# Exploring a nanobody interface with a META domain

The target is a META domain-containing protein from Gemmobacter.

Target sequence: MKRPVLATTTVLAATLSLAACQPTSEATPSSEAVAKEWQLVGFSGDSLPPRVTMDLREAGKASGQAPCNRWFGAVEGSLPDFRIGQAGATRMACPDLEAEGAFLTALGQISTAAIEGDKLILTGSDGVRMEFTAKAP

Starting nanobody, numbered sequentially rather than by an antibody scheme: QVQLQESGGGLVQPGGSLRLSCAASGSSRIAYIMGWYRQAPGKQRELVAAILSSGISDYADSVKGRFTISRDNAKNTVYLQMNSLKPEDTAVYYCTAEYDLPAKAYWGQGTQVTVSS

Predicted starting complex, target first:
């Protein structure tokens, strides 16, 4: 008479560490952390617009350099809500006007600000993203 | 068609003050942005100050704290109060106006400012 042999199945628990690529949960950025001079170092468009800066040290105002011209506008929203309303740029001709147009268009799509490490991260509609580092004093 | 008329230029001693005015005519719309540029002999034209219809303004570093831009939207007029004038402020000052983005900028003929002893 054959005895039924219970096969011991060794279940090898594969610990799949699914490192979910979750954005670091940052607290709402403080006005002090945001109120600096910034330099553009990352851009979601085809190429990085050169020489772009953003000065946020004056409450309610954003200003800086675009590739050709100075730009400025009103800051709207309470952090992390961040929009540049009625933005304008000065009118000097230069070879980089296409890149300037790309920057100003993207700026108009921004709706959110976050601090990630030493960077200011602006995001908005259509996957728009800009990354800034603080300018050294 | 839009026309810009500047006034208030002249000769002034160092440390003195001038007030420039520029009225835009030929449109009932309020200019989106108005501004002042200047050009000294042998130099490129540079921004002095600009102001949005909202009142948000911006200045060149060289004039910040000495010059004040303002506007009267009902009159389509922009002003530049220039205080503590220096010889390096000597230039032709040009008024600008824009009504849309991205749009053609309109330019005045310029007014001479001379700061000299």
């Amino acid at each position: 008479m054959k005895r039924p042999v219970l096969a011991t199945t060794t279940v090898l628990a594969a610990t799949l560490s699914l490192a979910a690529c979750q954005p670091t949960s940052e607290a709402t950025p403080s006005s002090e952390a945001v109120a600096k001079e910034w330099q553009l170092v990352g851009f979601s468009g085809d190429s990085l617009p050169p020489r772009v800066t953003m000065d946020l040290r004056e409450a309610g105002k954003a200003s800086g350099q675009a590739p050709c011209n100075r730009w400025f506008g009103a800051v709207e929203g309470s952090l992390p809500d961040f929009r540049i309303g009625q933005a304008g740029a000065t009118r000097m001709a230069c070879p980089d006007l296409e890149a300037e147009g790309a920057f100003l268009t993207a700026l108009g799509q921004i709706s959110t600000a976050a601090i990630e490490g030493d960077k200011l991260i602006l995001t908005g509609s259509d996957g728009v993203r800009m990354e800034f580092t603080a300018k050294a004093p | 068609q839009v026309q810009l008329q500047e006034s208030g230029g002249g000769l002034v001693q160092p440390g003195g003050s001038l007030r420039l005015s520029c009225a835009a005519s030929g449109s009932s719309r309020i200019a989106y942005i108005m501004g002042w540029y200047r050009q000294a002999p042998g130099k490129q034209r540079e921004l002095v100050a600009a102001i949005l219809s909202s009142g948000i303004s911006d200045y060149a570093d060289s004039v910040k704290g000495r010059f004040t831009i303002s506007r009267d939207n009902a009159k389509n007029t922009v002003y530049l109060q220039m205080n503590s004038l220096k010889p390096e402020d000597t230039a032709v000052y040009y008024c600008t106006a824009e009504y849309d983005l991205p749009a053609k900028a309109y330019w005045g003929q310029g007014t001479q400012v001379t700061v000299s002893s």

All structures and effects described here are computed, not measured in experiments.

## CDR1 and CDR2

What does Y32N + I51W + S57W do to the starting design? Predicted affinity falls sharply. Originally, the binder's Tyr32 packs against the target's Gln86 and Ala87 and hydrogen-bonds to the Ala87 backbone. Asparagine gives up that ring, while two bulky tryptophans arrive in CDR2. The mutant has no reliable pose, so the cause stays open.

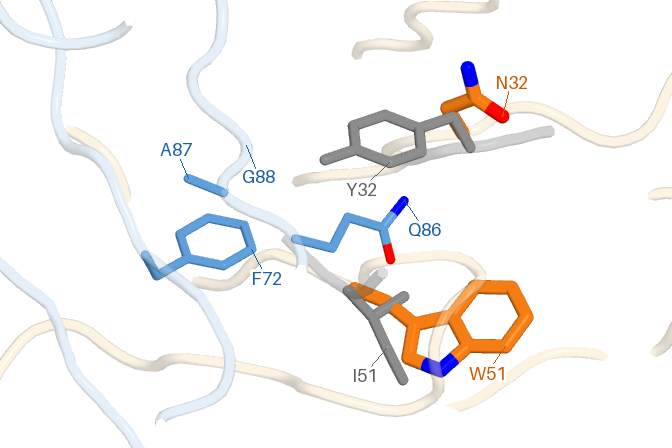
Y32N and I51W near the target's Phe72, Gln86 and Ala87, with old side chains gray, new ones orange and target residues blue. In every panel, a dashed line is a polar contact in that particular model; a bond that most other predictions lack is treated as absent in the text.

How does S57E + D58W fare? The modelled interaction gets weaker. Binder position 57 keeps its backbone hydrogen bond to the target's Lys61. Trp58 packs on the target's Arg70 and Phe72, but cannot replace Asp58's salt bridges to Lys61 and Arg70. The bridge between the binder's Glu98 and the target's Arg91 also disappears.

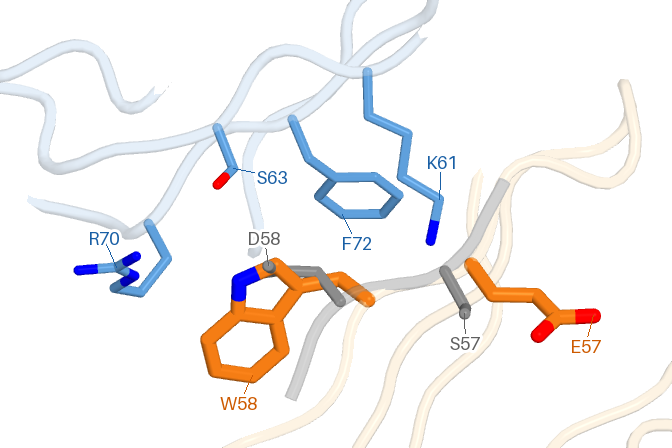
D58W and S57E beside the target's Lys61, Arg70 and Phe72.

What about two tyrosines, L52Y + D58Y? This mutant comes out far behind in the prediction. The binder's Leu52 normally sits against the target's Phe72 and Gln86, where a larger ring might not fit. Without a trustworthy pose, that cannot be separated from the change at 58.

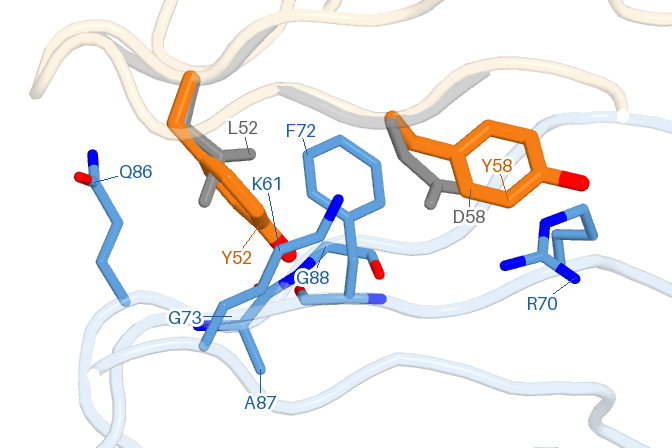
L52Y and D58Y laid onto the earlier pose, near the target's Lys61, Phe72 and Gln86.

## The binding loops, from Phe72 to Arg91

Does L101I + A103D make a difference? Predicted affinity is about the same, and the starting design remains the running best. The binder's Leu101 only grazes the target, and Ile101 makes no lasting contact. Asp103 hydrogen-bonds to the target's Arg91 through its backbone, but its charge forms no salt bridge.

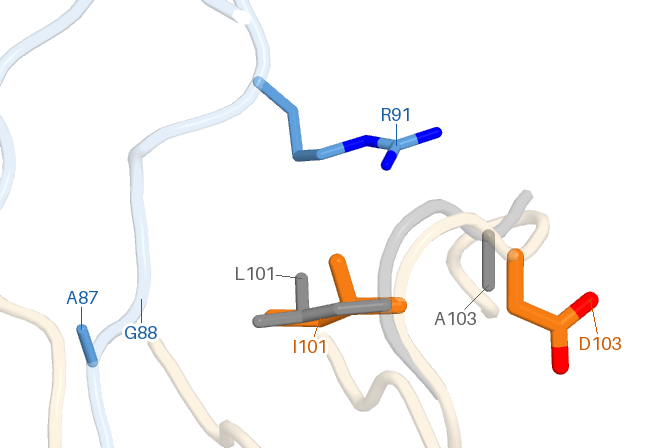
L101I and A103D near the target's Ala87 and Arg91.

What happens with D58S + P102V? The modelled interaction gets much weaker, and no convincing pose emerges. Serine lacks Asp58's charge and offers the target's Phe72 little surface. The binder's Pro102 has no steady contact, though replacing it could loosen CDR3.

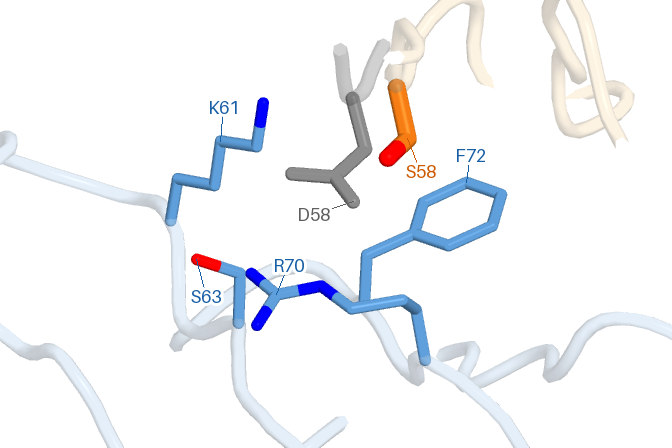
D58S beside the target's Lys61, Arg70 and Phe72.

And L52R + D58E? Predicted affinity is far lower, with the binder's placement uncertain. Glutamate preserves the charge at 58 but reaches farther, while arginine puts a charge where leucine meets the target's Phe72 ring. Either could be responsible.

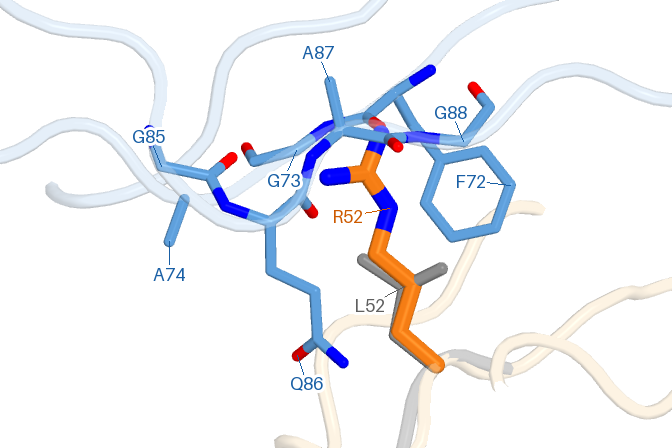
L52R laid onto the earlier pose, near the target's Phe72 and Gln86.

Does D100G + L101Y matter? The pair is predicted to be harmless, with no real gain. Neither the binder's Gly100 nor its Tyr101 settles against the target, so an aromatic ring at 101 does not guarantee packing.

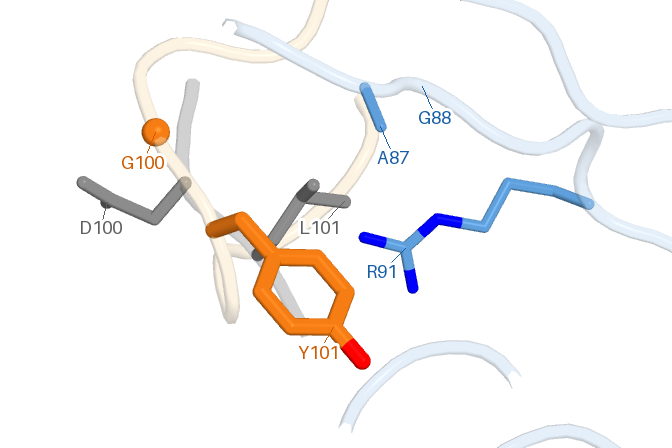
L101Y and D100G near the target's Ala87 and Arg91.

Where does S53R + S54T + A105Y land? It comes out roughly level in the prediction. The binder loses the hydrogen bonds from Ser53 and Ser54 to the target's Gln86. Its new Tyr105 packs on the target's Arg91, while Glu98 stops doing so. Gains and losses may cancel, and the starting design stays.

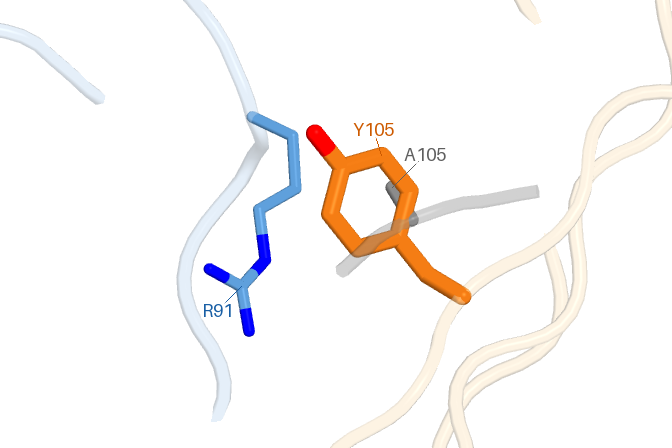
A105Y beside the target's Arg91.

## CDR3 and its surroundings

What comes of R29F + S57T + L101W? Predicted affinity rises, making this the running best. Where leucine only brushed the target, Trp101 packs against the target's helix at Gly101 and Leu104 and forms a backbone-to-backbone hydrogen bond with Ala87. The binder's Phe29 makes no steady contact, and Thr57 keeps the backbone bond to the target's Lys61. The broad tryptophan ring is the likeliest contributor, though it is never tested alone.

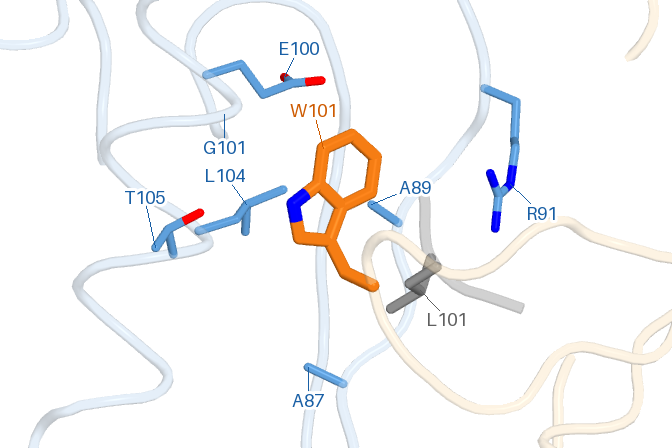
L101W with the target's Ala87, Gly101 and Leu104.

What does D100K + A103T do on that background? The modelled interaction gets stronger, and both mutations carry forward. In the running best, Asp100 hydrogen-bonds to the target's Ala87 backbone, whereas Lys100 hardly reaches it. Thr103 retains a backbone bond to the target's Arg91, and the binder's Leu47 gains packing on Phe72. These contacts do not clearly explain the improvement.

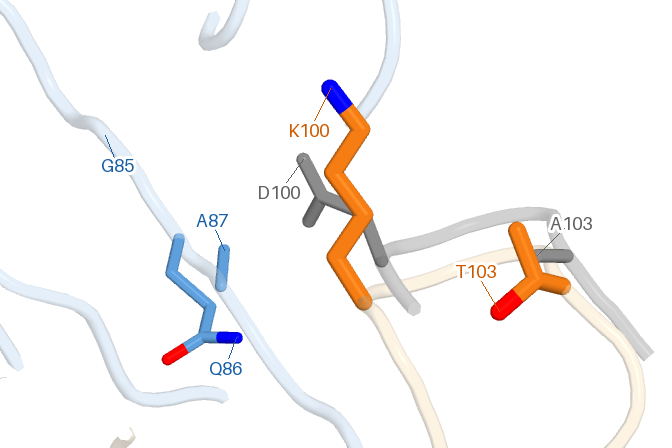
D100K and A103T, with the target's Gly85, Gln86 and Ala87.

How does E98I + Y99Q + W101N compare? It is predicted to be very harmful. Ile98 packs on the target's Thr90 and Arg91 but gives up Glu98's salt bridge. Gln99 loses Tyr99's backbone bond to the target's Gln86, and the small, polar Asn101 keeps none of tryptophan's contacts. Several CDR3 anchors go at once.

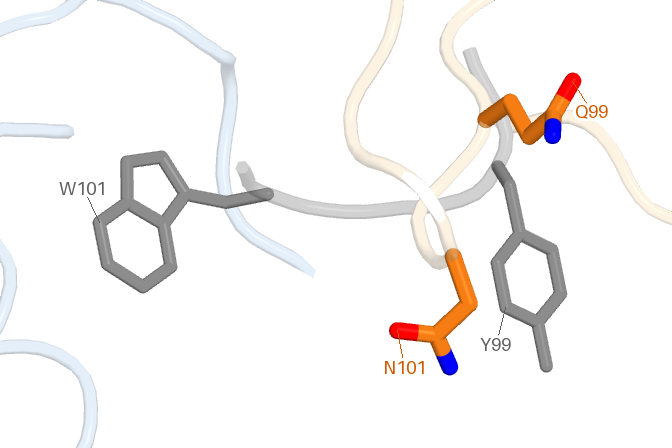
W101N and Y99Q, with the old binder laid onto the new pose and no target residue close enough to draw.

What is the effect of I33E + E98Q + W101R? Predicted affinity falls steeply. The binder's Glu33 makes a salt bridge to the target's Arg91, while Gln98 keeps only a hydrogen bond there. Arg101 abandons the helix for the target's Ala89, bringing its positive charge close to Arg91. Lost packing and repulsion plausibly outweigh the new bridge.

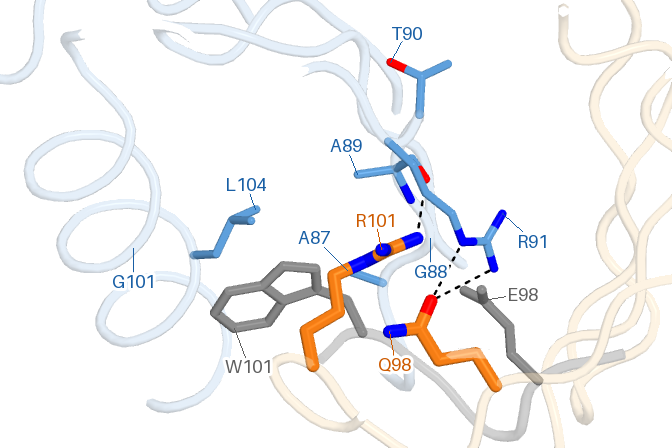
W101R and E98Q near the target's Ala89, Arg91 and Leu104.

## The target's strands and helix

What does D58F + Y59V bring? Predicted affinity is higher, and this mutant becomes the running best. Phe58 gives up the salt bridges but lies across the target's Lys61, Ser63, Phe72 and Gly73. Val59 has no steady contact, while the binder's Lys64 gains a salt bridge to the target's Glu58. Close nonpolar packing seems able to replace charge here. The earlier Trp58 and Tyr58 mutants fell behind, but with different partners and backgrounds, so the rings cannot be ranked directly.

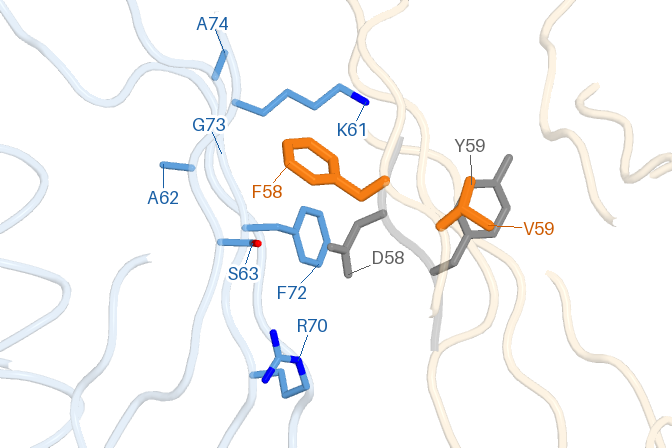
D58F and Y59V by the target's Lys61, Ser63, Phe72 and Gly73.

Does S53G + P102L + K104Y change the picture? The mutant comes out behind in the prediction. Leu102 reaches the target's Leu104, while the binder's Tyr104 remains peripheral. Gly53 keeps the backbone bond to the target's Gln86 but loses serine's side-chain bond. The binder's Tyr99 also lets go of Gln86, and Leu52 leaves Phe72, losses that may outweigh the added packing.

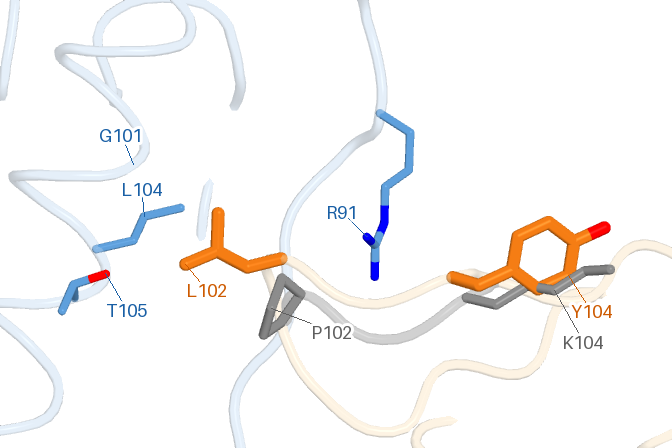
P102L and K104Y near the target's Arg91 and Leu104.

How does S53Q + W101I turn out? The modelled interaction gets weaker. Gln53 also keeps only the backbone bond to the target's Gln86. Ile101 retains the bond to the target's Ala87 and packs from there to Ala89 and on Leu104, but misses Gly101 in the helix. The binder's Lys64 loses its salt bridge too, so no single cause stands out.

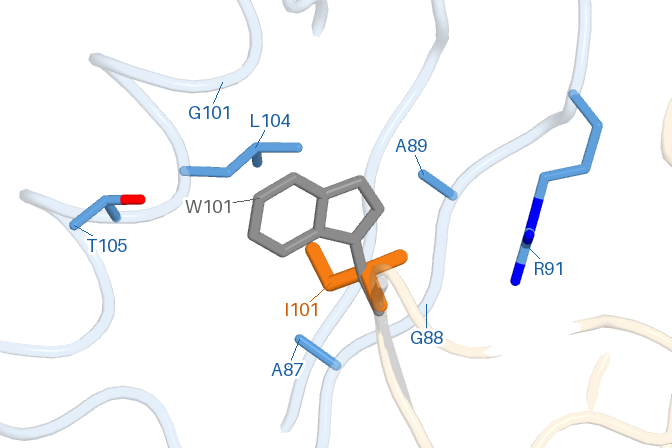
W101I among the target's Ala87, Ala89, Gly101 and Leu104.

## What this target wants

The best design overall carries R29F + S57T + D58F + Y59V + D100K + L101W + A103T. Its predicted affinity is far higher than the start's, and its interface is modelled with confidence.

Final sequence: QVQLQESGGGLVQPGGSLRLSCAASGSSFIAYIMGWYRQAPGKQRELVAAILSSGITFVADSVKGRFTISRDNAKNTVYLQMNSLKPEDTAVYYCTAEYKWPTKAYWGQGTQVTVSS

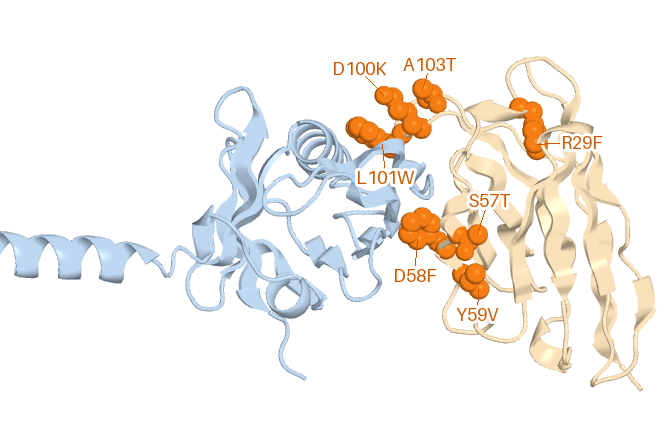
The final complex, with the target pale blue, the binder pale orange and side chains that differ from the start as orange spheres.

The predictions favor nonpolar cover for the target's Phe72, supplied by the binder's Ile33, Leu47, Ala50, Leu52 and Phe58, with Tyr37 and Leu47 against Thr90. They also favor tryptophan at binder position 101 to reach the target's helix, an acidic Glu98 opposite Arg91, and a small hydroxyl side chain at 53 for Gln86. Backbone hydrogen bonds from binder positions 31, 53, 57, 99, 101 and 103 complete the interface, along with Lys64's bridge to the target's Glu58.

They disfavor mutants that put tyrosine or arginine at binder position 52, serine or glutamate at 58, or asparagine or arginine at 101, or that remove the charge at 98. Every mutation was tested alongside others, so these preferences remain inferences from combinations.